# Fitting a two-helix minibinder to a tick transposon protein

The starting design is a 64-residue minibinder, two helices joined by a short loop, that lies across a largely helical surface. Its target is a tick transposon protein from Ixodidae, possibly a single domain of it.

Target sequence: MPSFDNLEPFEGGGDDWNCYVDRLEEFFLADDVAPQKRTSVFISCCGQNTYALLRNSVKPAKPSDKKLDEILVVLESHYCPKRSAVVKRFRFNSCVRAEGESVSNFMAALKSLSEHCNFGTEIGNMLRDRIVCGINNADVQTRLLEKPDLTFDDAVQTALAIEAEKRT

Starting binder sequence: MTKEQKLRAVEGYIRKAKIWIQEAEETLKELSSPRMREDQKEVIRALRFQLRQLEKLYEFVERS

Near the loop, the binder's E23, A24 and V43 gather around the target's F90. In the middle, binder Y13 and L54 meet target C133, while Q50 hydrogen-bonds to target R130 and the backbone of N93. At the far end, binder K6 and V10 rest against target L145.

Nothing here is measured in a lab: the structures are predictions, and each outcome is a computed judgment of the interface. Every trial mutates the best design so far and is compared with it.

## The helical faces and the F90 patch

What happens when the binder takes Y13H, A24E and L31M together? It ranks far worse, and the model can no longer place it reliably. In the starting design, Y13 hydrogen-bonds to target D129 and lies against V132 and C133, A24 touches target F90, and L31 grazes target R83. Histidine may fall short of tyrosine's reach, and glutamate puts a charge beside an aromatic ring, but the three effects cannot be separated.

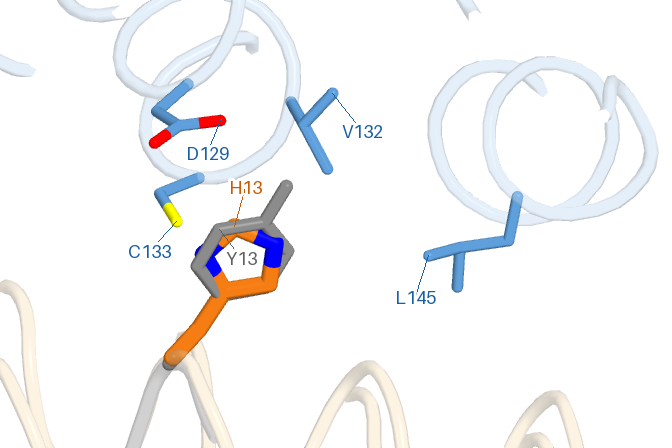
Y13H laid onto the earlier pose near target D129, V132, C133 and L145, with the old side chain gray, the new one orange and target residues blue. Dashes in these pictures mark polar contacts in a single prediction; the text goes by what most predictions agree on, which may be fewer bonds.

How does T27W, in helix 1, fare? The modelled interaction gets stronger. Threonine only brushes target F90, whereas tryptophan spreads across R83, V86 and F90. Its broad ring probably covers nonpolar surface that the short side chain leaves open. T27W is carried forward.

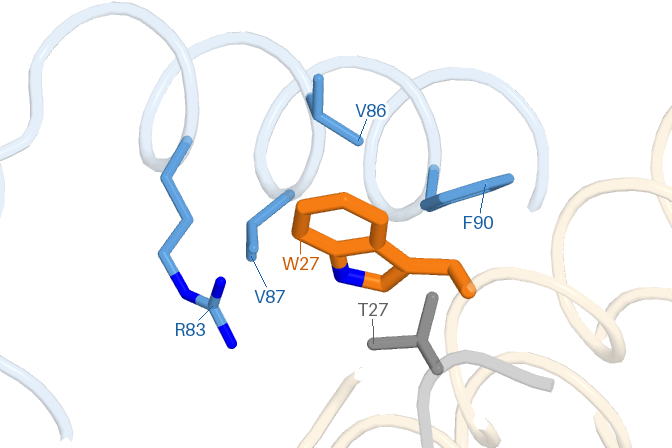
T27W beside target R83, V86, V87 and F90.

What does L54P do in helix 2? It is predicted to be severely damaging, leaving no trustworthy pose. Leucine sits against target C133. Proline lacks both its reach and the backbone NH that a helix needs, so it may disturb the helix as well as the contact.

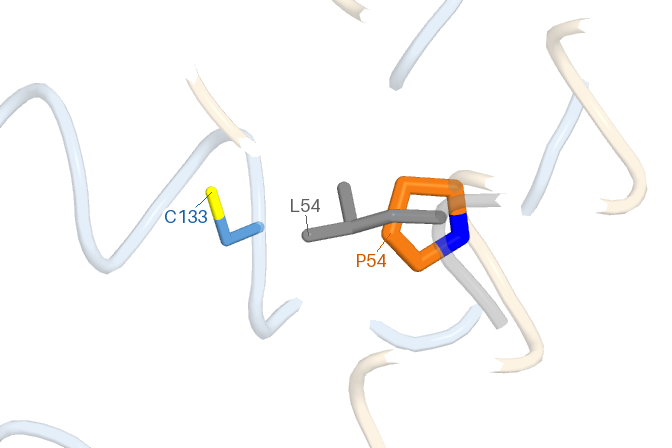
L54P laid onto the earlier pose, next to target C133.

And what of L54V, paired with V10E? This also ranks far worse, with the binder's placement uncertain. Valine is shorter than the leucine that reaches target C133, and glutamate brings a charge to where V10 meets target L145. Either could spoil a hydrophobic contact.

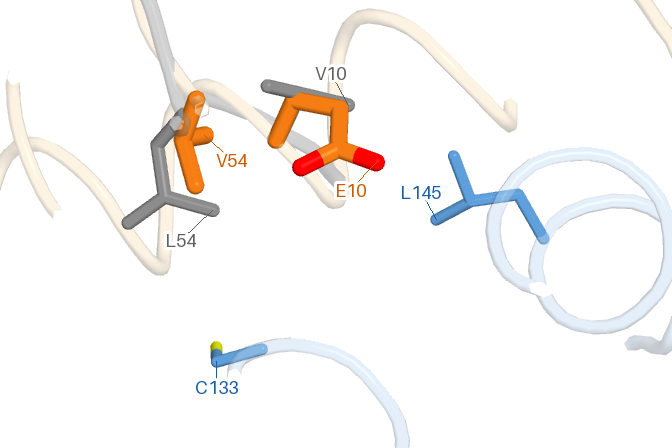
V10E and L54V laid onto the earlier pose, with target C133 and L145.

What comes of enlarging two side chains with A24V and V43F? The modelled interaction gets weaker. V24 still touches target F90, and F43 extends from F90 to V87 and R91. However, binder K6 loses its salt bridge to target E146, and L47 loses contact with target S94. The added bulk may shift the binder, giving up other contacts for local ones.

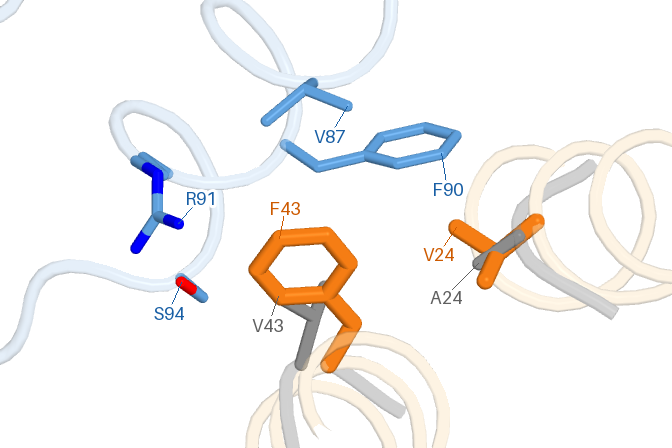
V43F and A24V among target V87, F90, R91 and S94.

Where does W27V leave the design? It ranks worse. Valine keeps the contact with target F90 but gives up R83 and V86. Binder V43 picks up target R91, while Q50 loses its hydrogen bond to the N93 backbone. Since both threonine and valine trail tryptophan here, size seems to matter, and W27 stays.

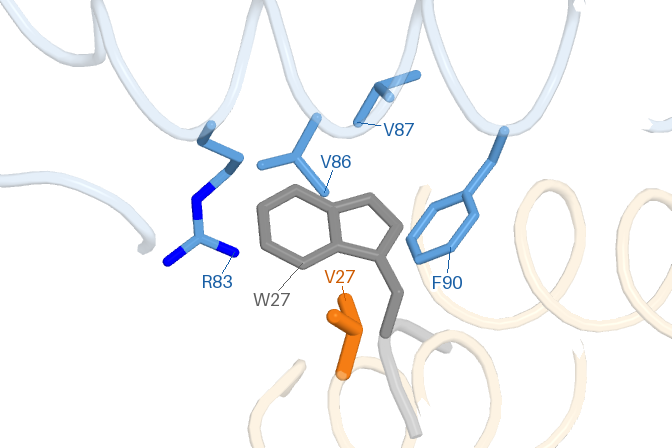
W27V with target R83, V86, V87 and F90.

## Around the loop and the ends of helix 2

How does the design respond to M36D, at the start of helix 2? The mutation is predicted to be tolerated, with no real gain, and is not kept. Methionine leans on target R83, and aspartate forms a salt bridge with it instead. Arginine offers both a hydrocarbon stem and a charged tip, and the two kinds of contact appear about equally useful.

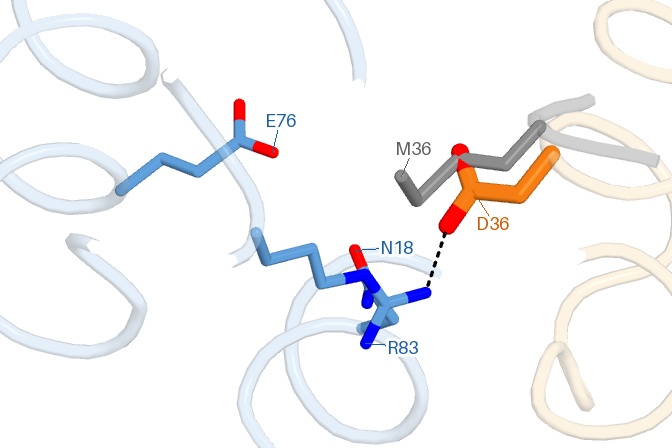
M36D near target N18, E76 and R83.

What about V61Q, near the binder's C-terminus? It ranks better and is carried forward. Valine skims target L145 and glutamine skims T142, which explains little. Elsewhere, binder Y13 gains contact with target L145 and V43 with S94, although binder K16 comes close to the like-charged target R128. A small resettling of the binder may account for the improvement.

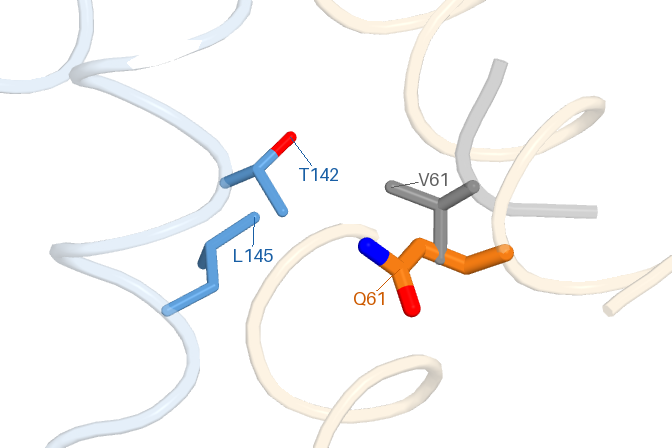
V61Q beside target T142 and L145.

What follows from S33H in the loop? The ranking hardly moves, so serine stays. Its hydrogen bond to target D22 disappears, and histidine finds no lasting partner. Binder D39 also loses a salt bridge to target R91. These polar links seem dispensable, perhaps because water can satisfy the same groups.

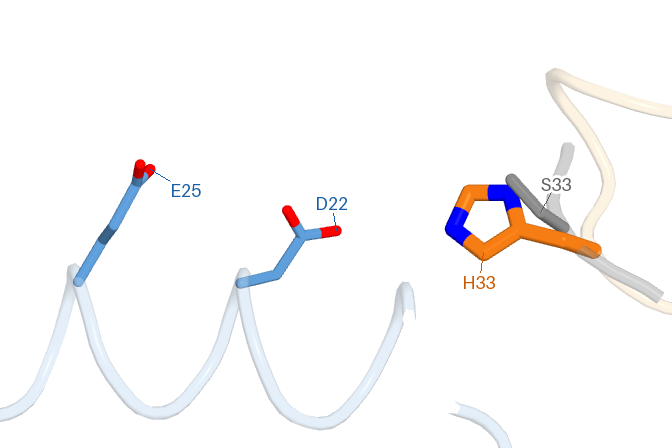
S33H near target D22 and E25.

How do M36E and F60R fare as a pair? They are predicted to be advantageous, and both are kept. E36 replaces methionine's contact with target R83 by a salt bridge. F60 has by now no consistent partner, whereas R60 forms a salt bridge with target D139 and a hydrogen bond with T142.

Binder L54 also regains target C133 and Q61 meets L145, which Y13 leaves. Both new charges complement their surroundings, but neither is tested alone, so the credit belongs to the pair.

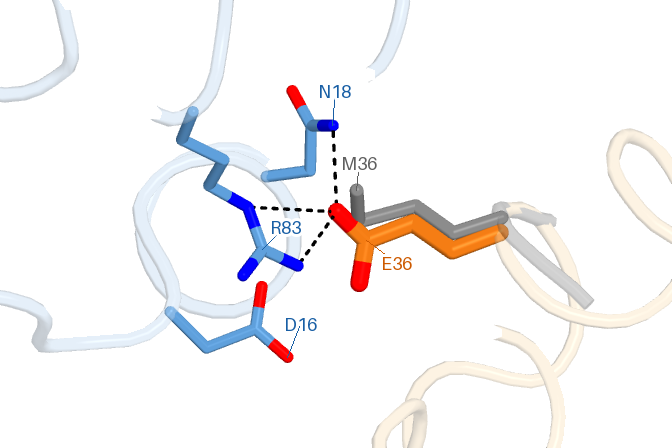
M36E near target D16, N18 and R83.

What is the effect of L31F in the loop? The design ranks about the same, and leucine is retained. Leucine scarcely reaches target R83, while phenylalanine lies against R83 and V87. Meanwhile, binder W27 loses its own contact with R83. The two rings may be competing for one surface, so that gain and loss cancel.

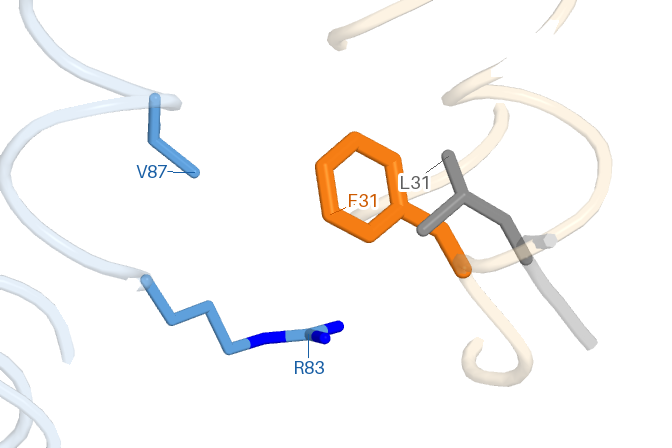
L31F beside target R83 and V87.

## Along the middle of the interface

What does W20F do in helix 1? It is predicted to be tolerated but is not adopted. Tryptophan touches target F90 and N93, and the smaller phenylalanine keeps only N93. This position's share of F90 appears to matter little, possibly because other binder residues already surround that ring.

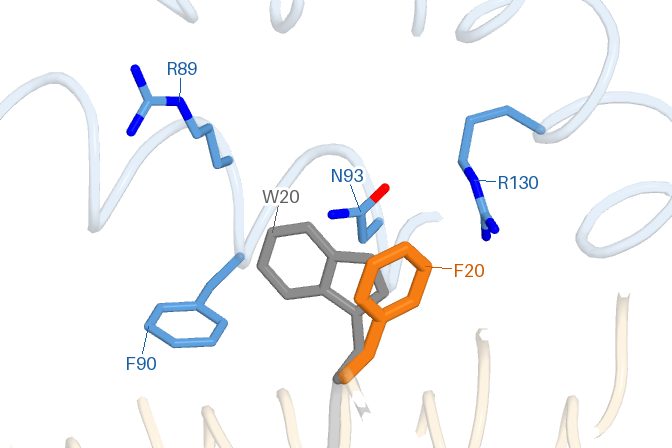
W20F with target R89, F90, N93 and R130.

Where do R35E, F49L and L57K take helix 2? The modelled interaction gets weaker. Position 35 has no stable partner before or after. F49 rests on target V96 and N136, and leucine loses both. K57 keeps leucine's contacts with target Q141 and L145, adding hydrogen bonds to T142 and the A138 backbone.

Binder Y13 and W27 gain contacts too, but Q53 parts from target N136, L54 from C133 and R60 from D139. The new bonds apparently cannot offset this loosening along helix 2, though no single mutation can be blamed.

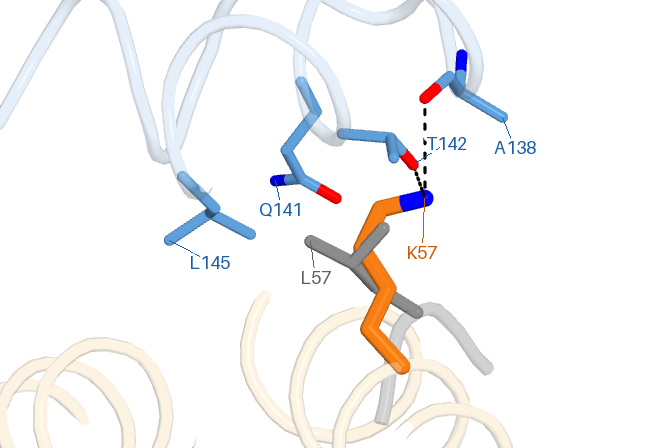
L57K among target A138, Q141, T142 and L145.

How does the combination of S32R, Q40Y and L47T turn out? It ranks worse. Neither residue at position 32 holds on to the target. Y40 settles against target V87 and F90, where glutamine only grazes F90, and binder Y13 gains a hydrogen bond to target D129. But T47 hardly reaches target N93 and S94, which leucine covers. That loss is a plausible cause, as is threonine's poorer fit to a helix.

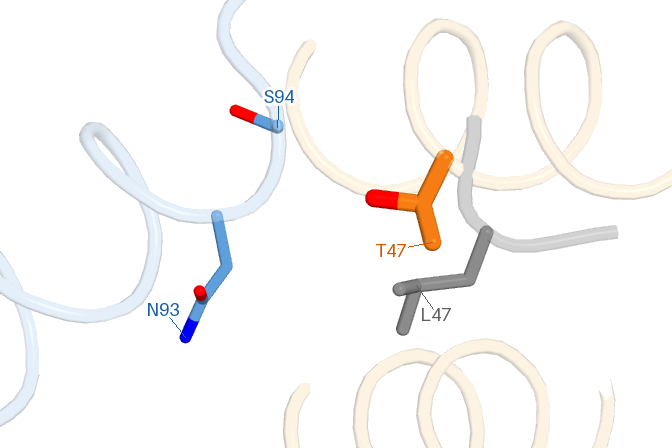
L47T beside target N93 and S94.

What changes with E36D? The ranking is essentially unchanged, and glutamate stays. Either acid forms the salt bridge with target R83, so length seems unimportant. Among the other salt bridges, binder R35 gains one with target D69, while K6 loses E146 and R60 loses D139, all with little net effect.

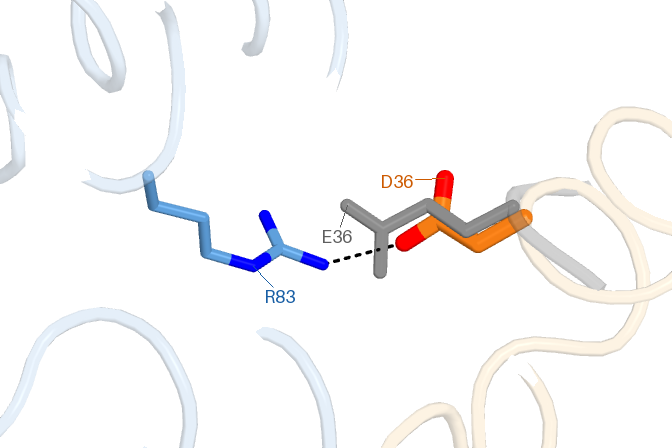
E36D at target R83, with the old binder laid onto the new pose.

What results from V43S together with L57W? The design ranks far worse. Valine sits against target F90 and S94, but serine makes only glancing contact with F90, R91 and S94. W57 keeps target L145 and hydrogen-bonds to T142, yet loses Q141.

Although binder Y13 gains target L145, F49 loses V96, Q53 loses N136 and L54 loses C133. Shrinking one side chain while enlarging another may tip helix 2 off the surface, and their separate shares are unknown.

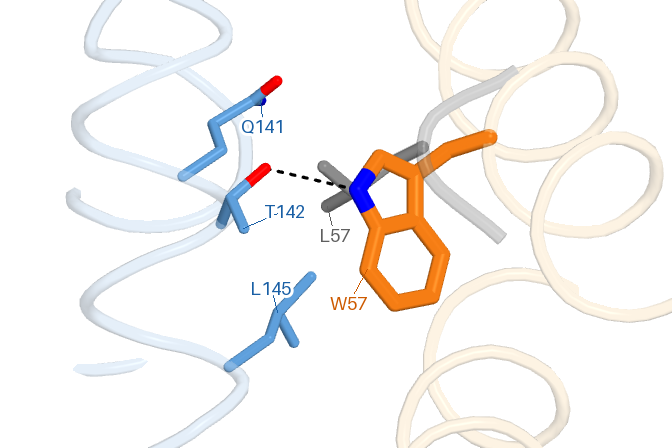
L57W with target Q141, T142 and L145.

## Helix 1 and its neighbors on helix 2

How does the binder take W20A? The mutation is predicted to be tolerated, though it is not carried forward. Alanine gives up target N93 and only brushes F90, and binder R60 loses its salt bridge to target D139. Taken with W20F, this suggests that the large ring contributes little to predicted binding, despite its visible contacts.

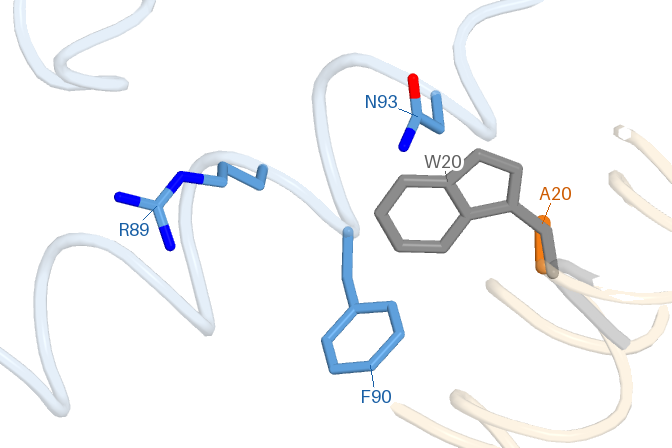
W20A near target R89, F90 and N93.

What about V10L? It ranks level with the best design so far, which keeps valine. Both side chains meet target L145, so the site seems to accept either hydrophobic shape. Binder Q61 loses L145 and R60 again loses target D139, without evident cost.

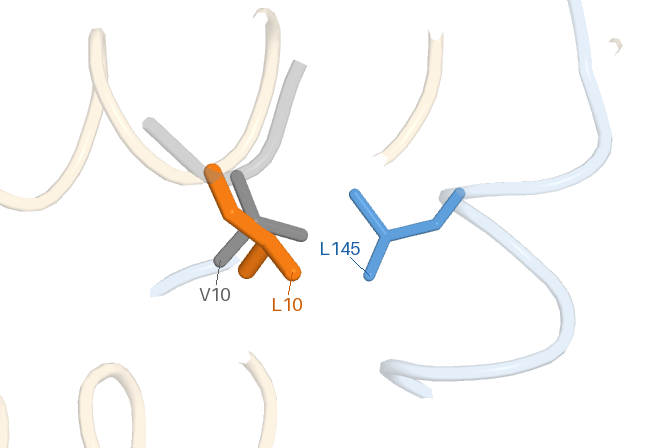
V10L against target L145.

What happens with K16A, E23S and A46G together? The modelled interaction gets stronger, and all three are kept. A16 gives up lysine's salt bridge to target D129, S23 maintains the contact with target F90, and G46 only skims target S94 and V96, where alanine rests on S94.

Elsewhere, binder Y13 gains a hydrogen bond to target D129, Q50 gains one to the C95 backbone and V43 reaches R91, while R60 loses D139. Smaller side chains may let the helices sit closer, and removing K16 may ease repulsion from target R128. The trial does not isolate either explanation.

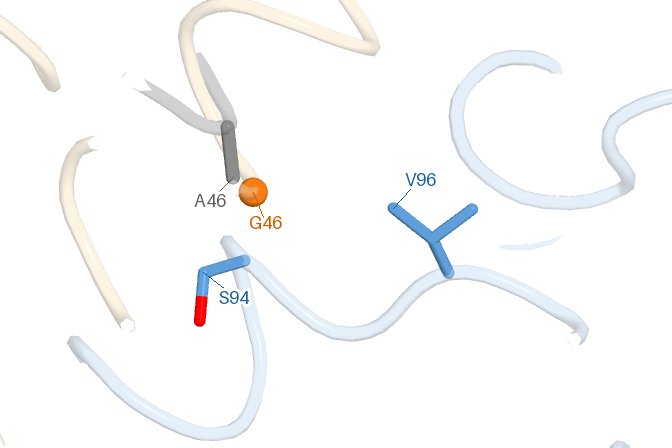
A46G beside target S94 and V96.

## What this target wants from a binder

The best design overall carries K16A, E23S, T27W, M36E, A46G, F60R and V61Q. It ranks far better than the start, and its interface is predicted with confidence.

Final binder sequence: MTKEQKLRAVEGYIRAAKIWIQSAEEWLKELSSPREREDQKEVIRGLRFQLRQLEKLYERQERS

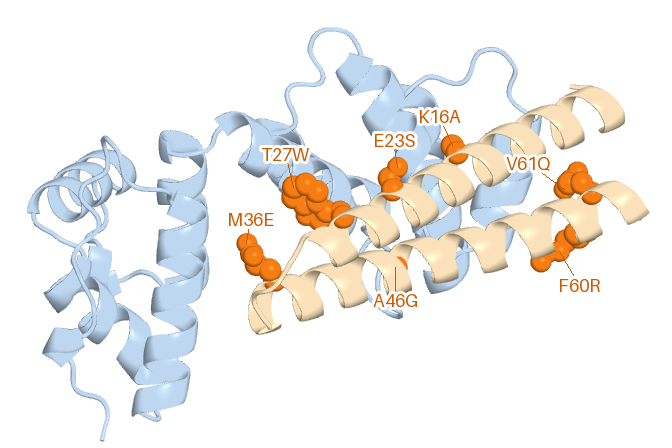
The final complex, with the target pale blue, the binder pale orange and the side chains that differ from the start shown as orange spheres.

The predictions favor a large aromatic at binder position 27, spanning target R83, V86 and F90. This preference has the clearest support from single mutations. Around it, they favor compact residues at 23, 24 and 46, valine at 43 and leucine at 47, although that evidence comes from combined changes.

Farther along, the favored binder has Y13 against target D129, V132 and C133, and L54 against C133. F49 covers target V96, and Q50, never mutated here, hydrogen-bonds to R130 and the backbone from N93 to C95. Target L145 is best met by valine or leucine at 10 and leucine at 57, with glutamine preferred to valine at 61.

Binder positions 20, 31 and 33 are forgiving, position 36 accepts methionine or either acid, and peripheral salt bridges often come and go at little predicted cost. The predictions argue against proline at 54 and a small residue at 27. More tentatively, they discourage acids at the hydrophobic contacts of 10 and 24, small polar residues at 43 and 47, and extra bulk that wins a local contact while lifting helix 2 from the target.